Sequential mutants of a nanobody against a DUF3791 domain-containing protein

The target was a DUF3791 domain-containing protein from Bacteroidales, and the sequence used may be only one domain of it. The starting design was a nanobody of 122 residues, numbered sequentially along the chain, as is the target.

The target sequence was: MSEDGKMAMQANKSANVIKAICELYGVSLQEAVDAYYQSDTSELIEDGVADLQCRSDKYLATIIWEEHNEGKRIY

The starting nanobody sequence was: QVQLVESGGGSVQPGESLRLSCQASGRISLIIYMAWYRQAPGKQRELVARIAYSGRTKYGDSAWGRFTISRDNTRNTVYLQMTSLNVEDTAVYYCNGFIILEDPSEGAGNYWGRGTQVTVSS

A model of the two together, with the target as the first chain:
């Protein structure tokens, strides 16, 4: 697969996960984008750690949203 | 399941150092990040330090450049090197991990250790 093909596939994956966040949690596009790019999980998806990029968009959206909520939690 | 086990706590005098360790074990696919929190009597639990799988770190205000978090991914272990300790650092220190389990139907979750006491007194 070419470098351009890899970049296009990664861009599609991030967009689809962000869309899944919007659909699952009913949040604005901006909120979903912020949750995605602020997460440590998104970096691991893009780097292909533990084949995380092979999981479904909805599965990854749930993980990112849980991470986002943990960042806001007051103990 | 997943266990987080802290060690290295104890009693020390002001100005001394301690190194805390926490090892994660169980059916783990990936540890997204590990962190140290602390809770002093009558206070809310607060973040001390967090380290992502990538090595990216975040420190709470209480660390004030005195504490260093580090990680050994091969042993699923996180460390907190604490220096120049003072009485205000007295607390229970908790290990925390955001972890993806091997069974994909279980997804990810937050896991906590039982805590280790750090006491700083003269």
């Amino acid at each position: 697969m070419s470098e351009d093909g890899k970049m296009a596939m990664q861009a599609n994956k991030s967009a689809n996960v962000i869309k899944a966040i919007c659909e699952l949690y009913g949040v604005s596009l901006q909120e979903a984008v912020d949750a995605y790019y602020q997460s440590d999980t998104s970096e691991l998806i893009e780097d292909g750690v533990a084949d995380l990029q092979c999981r479904s968009d909805k599965y990854l959206a749930t993980i990112i949203w849980e991470e986002h909520n943990e960042g806001k939690r007051i103990y | 399941q997943v266990q987080l086990v802290e060690s290295g706590g104890g009693s020390v005098q002001p100005g001394e150092s301690l190194r805390l360790s926490c090892q994660a074990s169980g059916r783990i696919s990936l540890i997204i990040y590990m962190a140290w929190y602390r809770q002093a009597p009558g206070k809310q639990r607060e973040l001390v330090a967090r380290i992502a799988y990538s090595g990216r770190t975040k420190y709470g205000d209480s660390a004030w450049g005195r504490f260093t978090i580090s990680r050994d991914n091969t042993r699923n272990t996180v460390y907190l090197q604490m220096t120049s300790l003072n009485v205000e650092d007295t607390a229970v220190y908790y290990c925390n991990g955001f972890i993806i389990l091997e069974d994909p139907s279980e997804g990810a979750g937050n896991y906590w250790g039982r805590g280790t006491q750090v006491t700083v007194s003269s």

The starting design was modelled against a largely helical face of the target, with its three CDR loops doing most of the work. In CDR1, L30 and I32 lay against the target's L44, L30 also touching V49 and I32 touching D40, while Y33 rested on E67. In CDR2, R50 formed salt bridges with the target's D40 and E67, R56 formed another with D40, A52 sat against D40, and Y53 covered L44 and V49. In CDR3, F98 lay over I63, E66 and E67, I100 reached L52 and I63, A108 touched I63, and N110 touched E70. The framework residues Y37, Q44, R45 and W112 gathered around the target's last residue, Y75. Structures and outcomes alike were computed, not measured: each change in binding reflects how a structure prediction model rated that variant's interface. Each mutant was built on the best design so far, called the template.

The first mutant carried the swap I100→S in CDR3. Honestly, it looked like a large step backward in the predictions. In the template, I100 filled a greasy spot between the target's L52 and I63. The model could not place the serine mutant reliably, so its contacts cannot be read. Serine is smaller and polar, and probably gave up the hydrophobic contact this spot rewards. The template was unchanged.

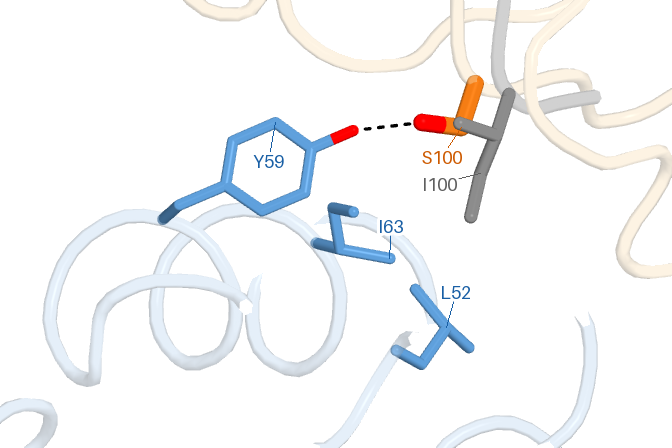
Close-up of I100→S, with the old side chain in gray, the new one in orange and the target's L52, Y59 and I63 in blue. Each close-up shows one of several predicted models, with close polar atoms joined by dashes; some don't hold up in repeat predictions, and the text doesn't count them.

The next mutant carried F98→Y, also in CDR3. Once this swap was considered, binding to the target was expected to decrease relative to the template. Y98 kept the contacts of F98 with the target's I63, E66 and E67, and its side chain added a hydrogen bond to the backbone of I63. Elsewhere, the binder's R50 lost its salt bridge with E67. That loss may have outweighed the new hydrogen bond. F98 was retained.

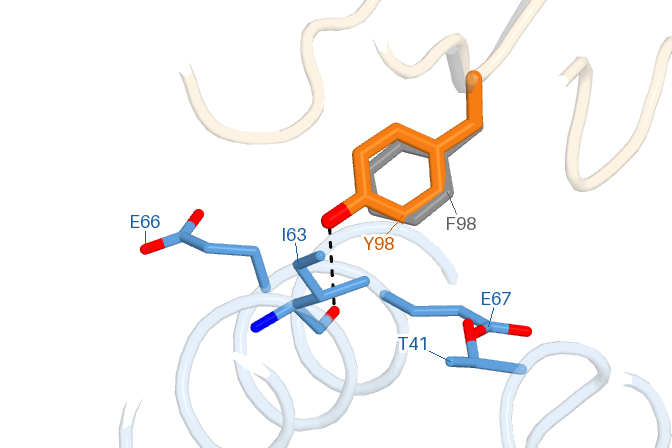
Close-up of F98→Y, with the target's T41, I63, E66 and E67.

N110→K came next, near the end of CDR3. Following this swap, the complex with the target was predicted to be much less stable. N110 had rested against the target's E70, so a positive lysine might have been expected to find a partner there. Instead, the model gave no dependable placement for the mutant, and the contacts do not explain why. N110 stayed in the template.

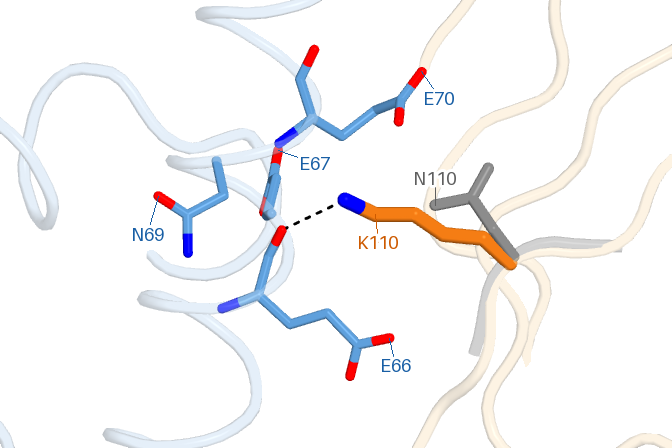
Close-up of N110→K, with the target's E66, E67, N69 and E70.

Position 100 was then revisited with I100→W. With this swap, the binder was expected to form its complex with the target far less readily. I100 still sat against L52 and I63 in the template, but the tryptophan mutant had no trustworthy modelled position. Tryptophan is hydrophobic, like isoleucine, but much larger, so the likely problem was bulk. The isoleucine was kept.

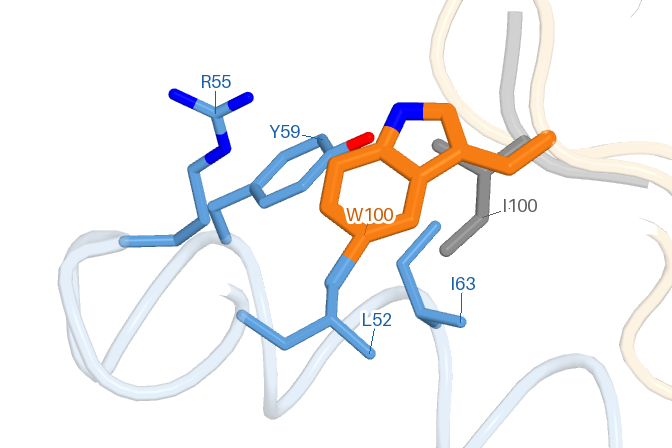
Close-up of I100→W, with the target's L52, R55, Y59 and I63.

A double mutant in CDR1 followed, combining I32→Y with Y33→K. Honestly, it looked like a large step backward by prediction. I32 had lain on the target's D40 and L44, and Y33 on E67; neither replacement could be positioned with any certainty. The first swap put a bulky ring where a compact side chain had been, and the second replaced a ring with a positive charge. Because they were made together, the loss cannot be assigned to either. Neither was carried forward.

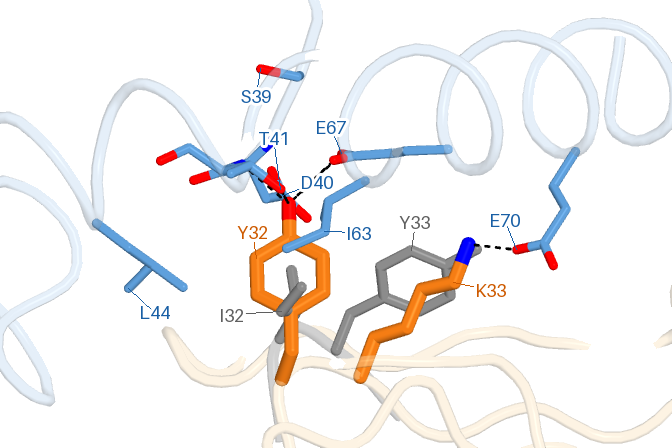
Close-up of I32→Y and Y33→K, with the target's S39, D40, T41, L44, I63, E67 and E70.

In CDR2, the next mutant carried Y53→R. Once this swap was considered, binding to the target was expected to decrease greatly relative to the template. Y53 had laid its ring over the target's L44 and V49, both hydrophobic. The arginine mutant was not modelled with confidence. A charged side chain is probably a poor substitute for an aromatic one on such a greasy patch. Y53 remained.

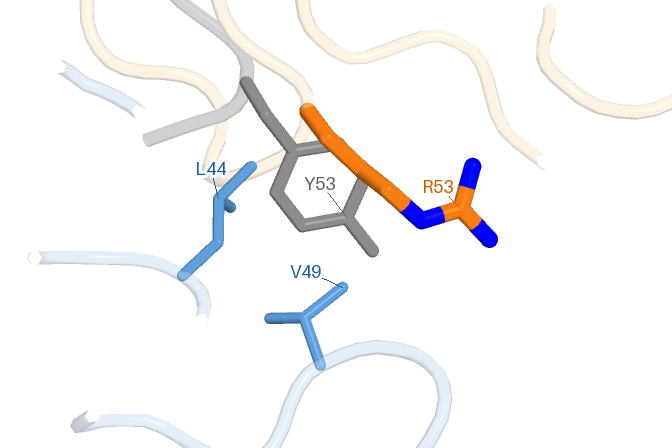
Close-up of Y53→R, with the target's L44 and V49.

Position 32 was then tested alone, with I32→T. Following this swap, the complex with the target was predicted to be much less stable. The template's isoleucine touched the target's D40 and L44, whereas the threonine mutant gave no pose worth reading. Threonine is smaller and carries a hydroxyl group, so weaker hydrophobic contact with L44 is a reasonable inference. I32 was kept.

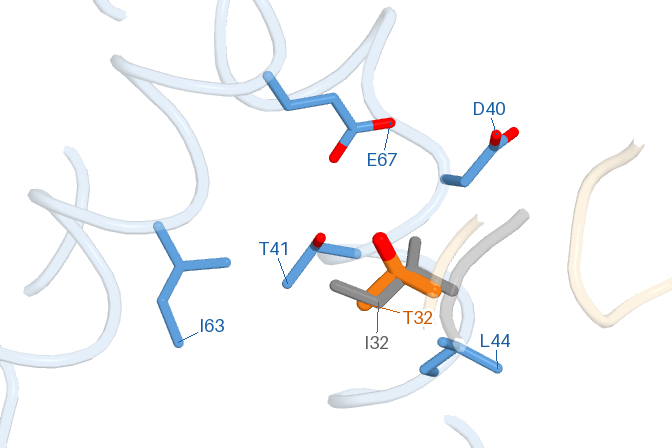
Close-up of I32→T, with the target's D40, T41, L44, I63 and E67.

The next mutant paired I32→V in CDR1 with S54→N in CDR2. With both swaps, the binder was expected to form its complex with the target more readily. V32 held the same neighbors as I32, the target's D40 and L44. S54 had only skimmed E43; N54 made a hydrogen bond to it and also leaned on L44, while the binder's L30 lost its contact with L44. The longer polar side chain of N54 may have helped, but the two swaps were never separated. Both passed into the template.

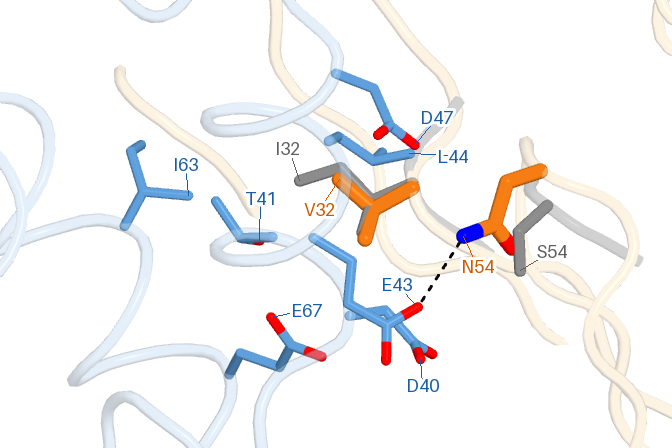
Close-up of I32→V and S54→N, with the target's D40, T41, E43, L44, D47, I63 and E67.

The swap P104→F, in CDR3, was tried on this new template. Honestly, the mutant looked like a step backward in the model's estimate. P104 had only brushed the target's Y59, while F104 lay against both R55 and Y59. The mutant thus gained contact and still fared worse, which the contacts do not explain. P104 was kept.

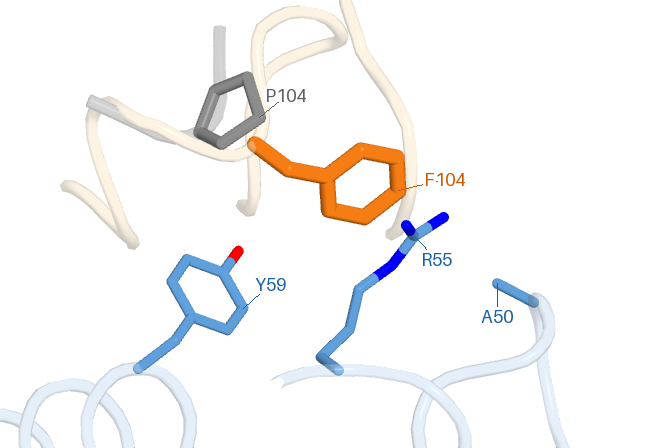
Close-up of P104→F, with the target's A50, R55 and Y59.

A108→P followed, further along CDR3. Once this swap was considered, binding to the target was expected to decrease relative to the template. A108 touched the target's I63; P108 kept that contact and added E66. Proline is more rigid than alanine, and the loop may have paid for that stiffness, though the contacts themselves show no loss. The alanine stayed.

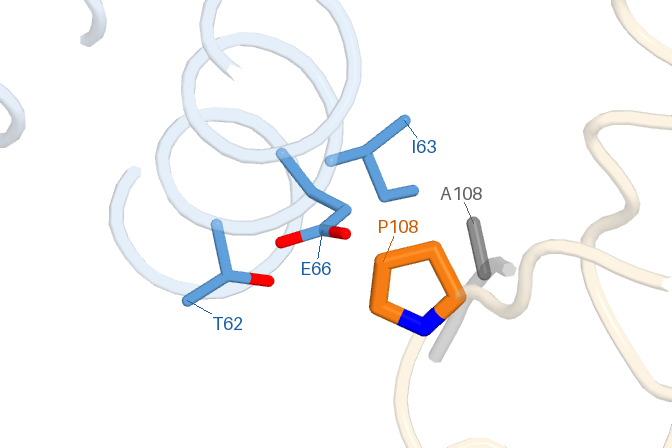
Close-up of A108→P, with the target's T62, I63 and E66.

The next mutant carried R50→T in CDR2. Following this swap, the complex with the target was predicted to be much less stable. The template's R50 held a salt bridge with the target's D40. Threonine has no charge to replace it, and T50 found no lasting partner. The whole binder shifted in the model, and L30, R45 and A52 lost their contacts with the target's L52, Y75 and D40 respectively. Losing the charge pair probably loosened this placement. R50 was retained.

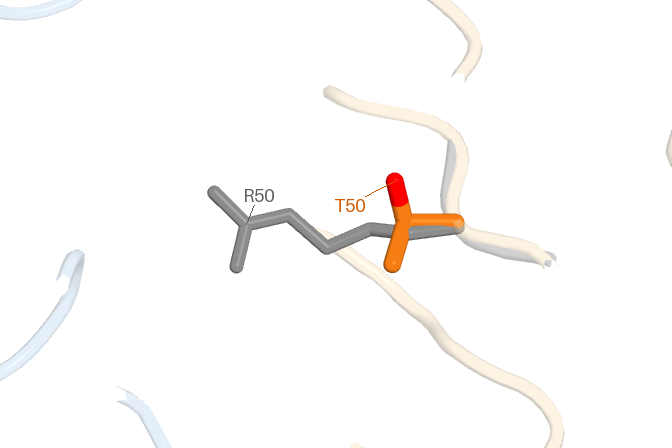
Close-up of R50→T, with the old binder laid onto the new pose and no target residue near enough to be drawn.

A double mutant then joined V32→L in CDR1 to F98→P in CDR3. With these swaps, the binder was expected to form its complex with the target far less readily. V32 had lain on the target's D40 and L44, and F98 on I63, E66 and E67; the model was unsure of both replacements. F98→P removed an aromatic ring, a plausible cause, but the pair was not tested apart. Neither swap was kept.

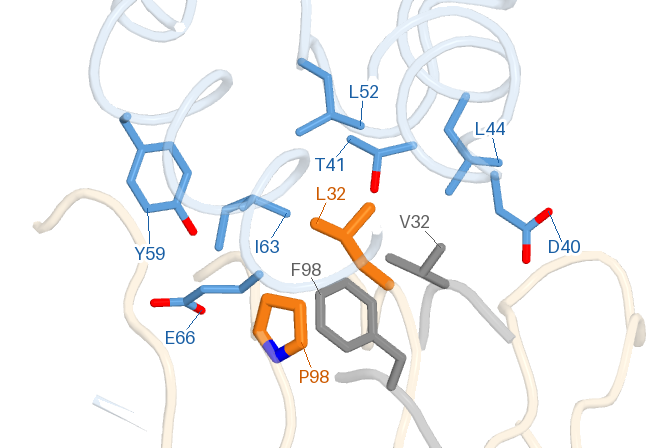
Close-up of V32→L and F98→P, with the target's D40, T41, L44, L52, Y59, I63 and E66.

F98→I tested position 98 by itself. Honestly, the mutant looked like a large step backward, again by prediction. F98 had spanned the target's I63, E66 and E67, but I98 could not be placed with assurance. Isoleucine is hydrophobic but has no aromatic ring, so greasiness alone was apparently not enough here. F98 stayed.

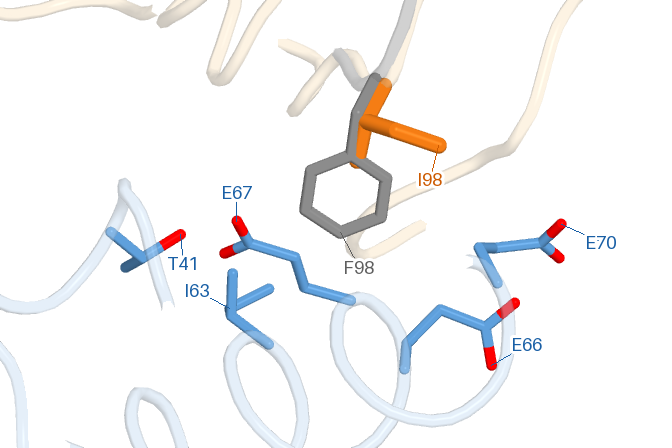
Close-up of F98→I, with the variant laid onto the earlier design's pose and the target's T41, I63, E66, E67 and E70.

The next mutant carried A52→R in CDR2. Once this swap was considered, binding to the target was expected to decrease relative to the template. A52 had merely touched the target's D40; R52 formed salt bridges with both D40 and E43. In exchange, the binder's R56 lost its salt bridge with D40 and N54 lost its contact with L44. The new arginine probably competed for acidic partners already in use. A52 was kept.

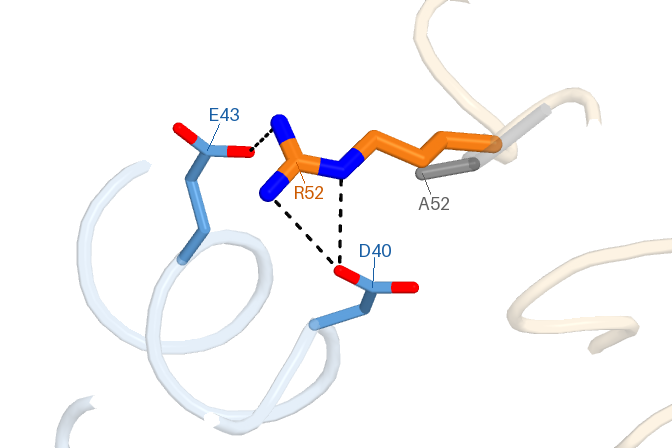
Close-up of A52→R, with the target's D40 and E43.

F98→W returned to CDR3. Following this swap, the complex with the target was predicted to be much less stable. The template's F98 still lay on the target's I63, E66 and E67, whereas the tryptophan mutant had no reliable pose. Tryptophan keeps the aromatic character but is larger, so a poor fit is the likely reason. F98 remained in the template.

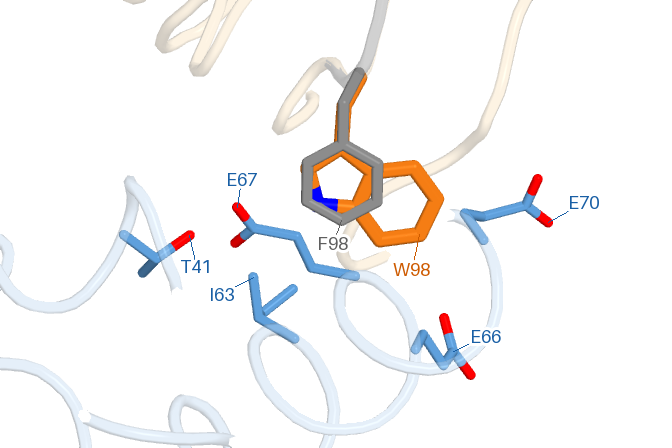
Close-up of F98→W, with the target's T41, I63, E66, E67 and E70.

In CDR1, the next mutant carried S29→L. With this swap, the binder was expected to form its complex with the target more readily. S29 had barely grazed the target's R55, while L29 settled against A50. F98 also gained contact with E70, and I100 with L52, although A52 lost D40 and N54 lost L44. Hydrophobic contact with A50 probably suited leucine better than serine. L29 joined the template.

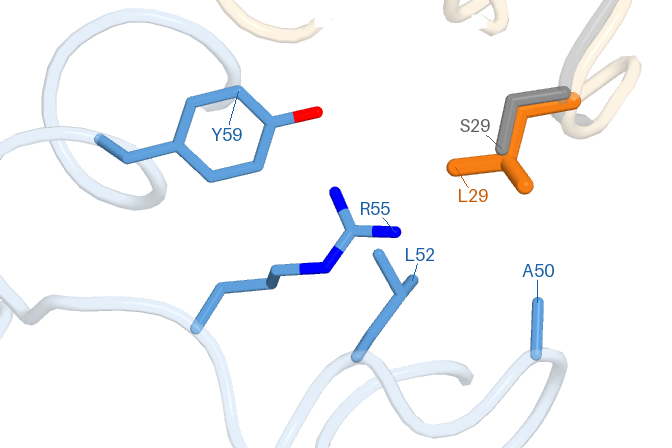
Close-up of S29→L, with the target's A50, L52, R55 and Y59.

L30→V altered the neighboring residue. Honestly, the mutant looked like an improvement in the prediction. L30 had touched the target's L44, V49 and L52, whereas the shorter V30 kept only L44. Fewer contacts accompanied a better result, and the contacts offer no reason for it. V30 was carried forward.

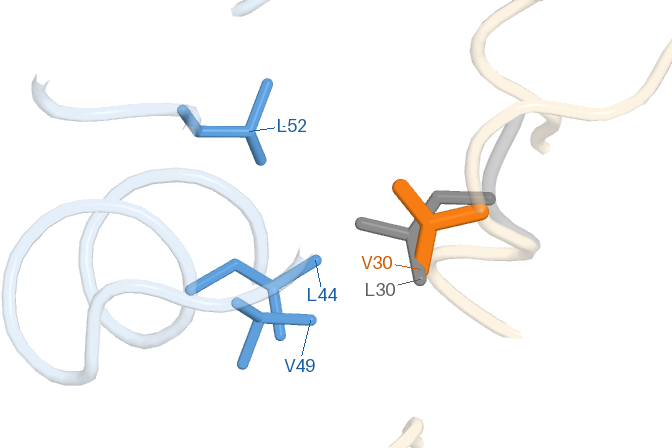
Close-up of L30→V, with the target's L44, V49 and L52.

Y53→R was then repeated on the changed template. Once this swap was considered, binding to the target was expected to decrease relative to the template. This time R53 was modelled against the same target residues as Y53, L44 and V49. Contact was kept but the aromatic ring was not, and a charged side chain probably suits these hydrophobic neighbors less well. Y53 stayed.

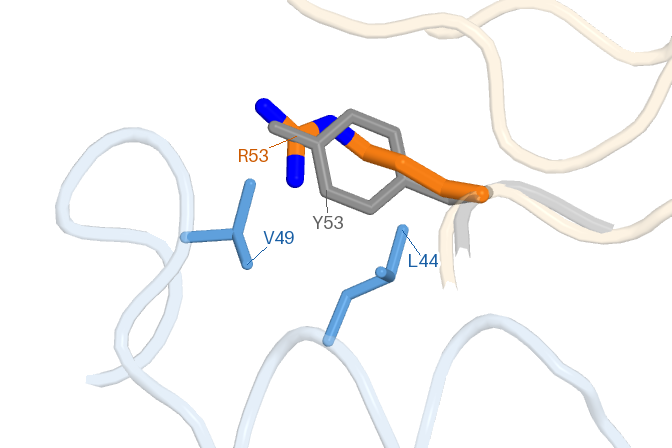
Close-up of Y53→R on the later template, with the target's L44 and V49.

The next mutant carried N110→A in CDR3. Following this swap, the complex with the target was predicted to be more stable. A110 still rested on the target's E70, as N110 had, although F98 lost its contact with I63. N110 had shown no hydrogen bond to the target, so its polar group was perhaps dispensable. A110 was kept.

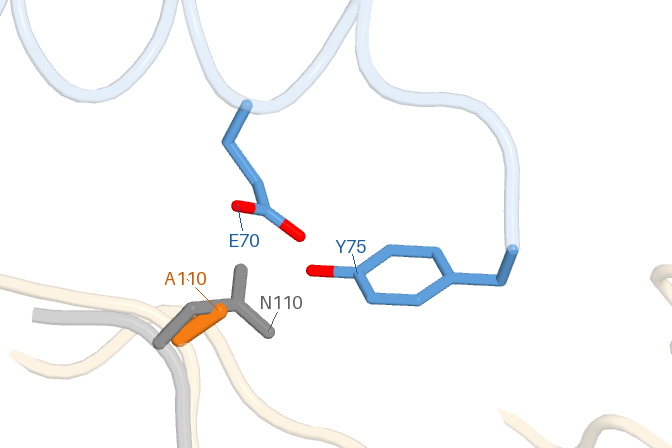
Close-up of N110→A, with the target's E70 and Y75.

That mutant was the last and the best overall, predicted to bind far better than the starting design. It carried S29→L, L30→V, I32→V, S54→N and N110→A, and its interface was modelled with confidence.

The final nanobody sequence was: QVQLVESGGGSVQPGESLRLSCQASGRILVIVYMAWYRQAPGKQRELVARIAYNGRTKYGDSAWGRFTISRDNTRNTVYLQMTSLNVEDTAVYYCNGFIILEDPSEGAGAYWGRGTQVTVSS

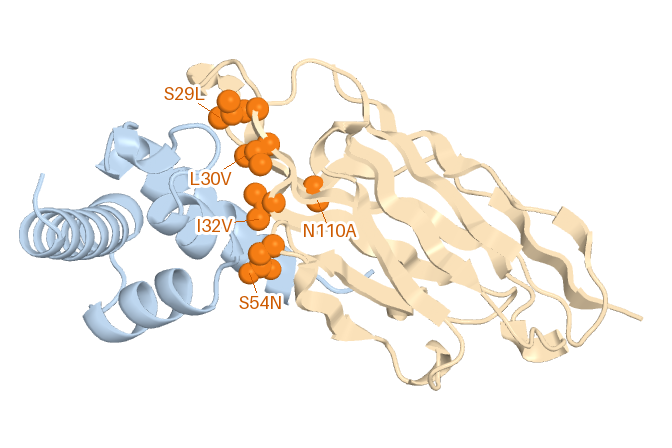
The whole final complex, with the target in pale blue, the binder in pale orange and the side chains that differ from the start as orange spheres.

The predictions favor a binder that meets this target with compact hydrophobic side chains and a few well-placed polar ones. Against the target's L44, CDR1 did well with valine at positions 30 and 32, although V32 was tested only alongside N54; threonine at 32 was strongly disfavored. Leucine at 29 suited A50. Position 53 favored tyrosine over arginine on both templates. Position 98 favored phenylalanine: tyrosine was worse, and isoleucine and tryptophan much worse. Position 100 favored isoleucine, with serine probably too small and polar and tryptophan too large. Near the target's acidic D40 and E43, R50 and R56 supplied useful charge, but a further arginine at 52 did not help. N54 may contribute through E43, with the doubt that it arrived together with V32. At position 110, small alanine was favored and lysine was not, despite the nearby E70. Finally, added contact was no guarantee of a better prediction, as F104 and P108 showed, so P104 and A108 are best left alone.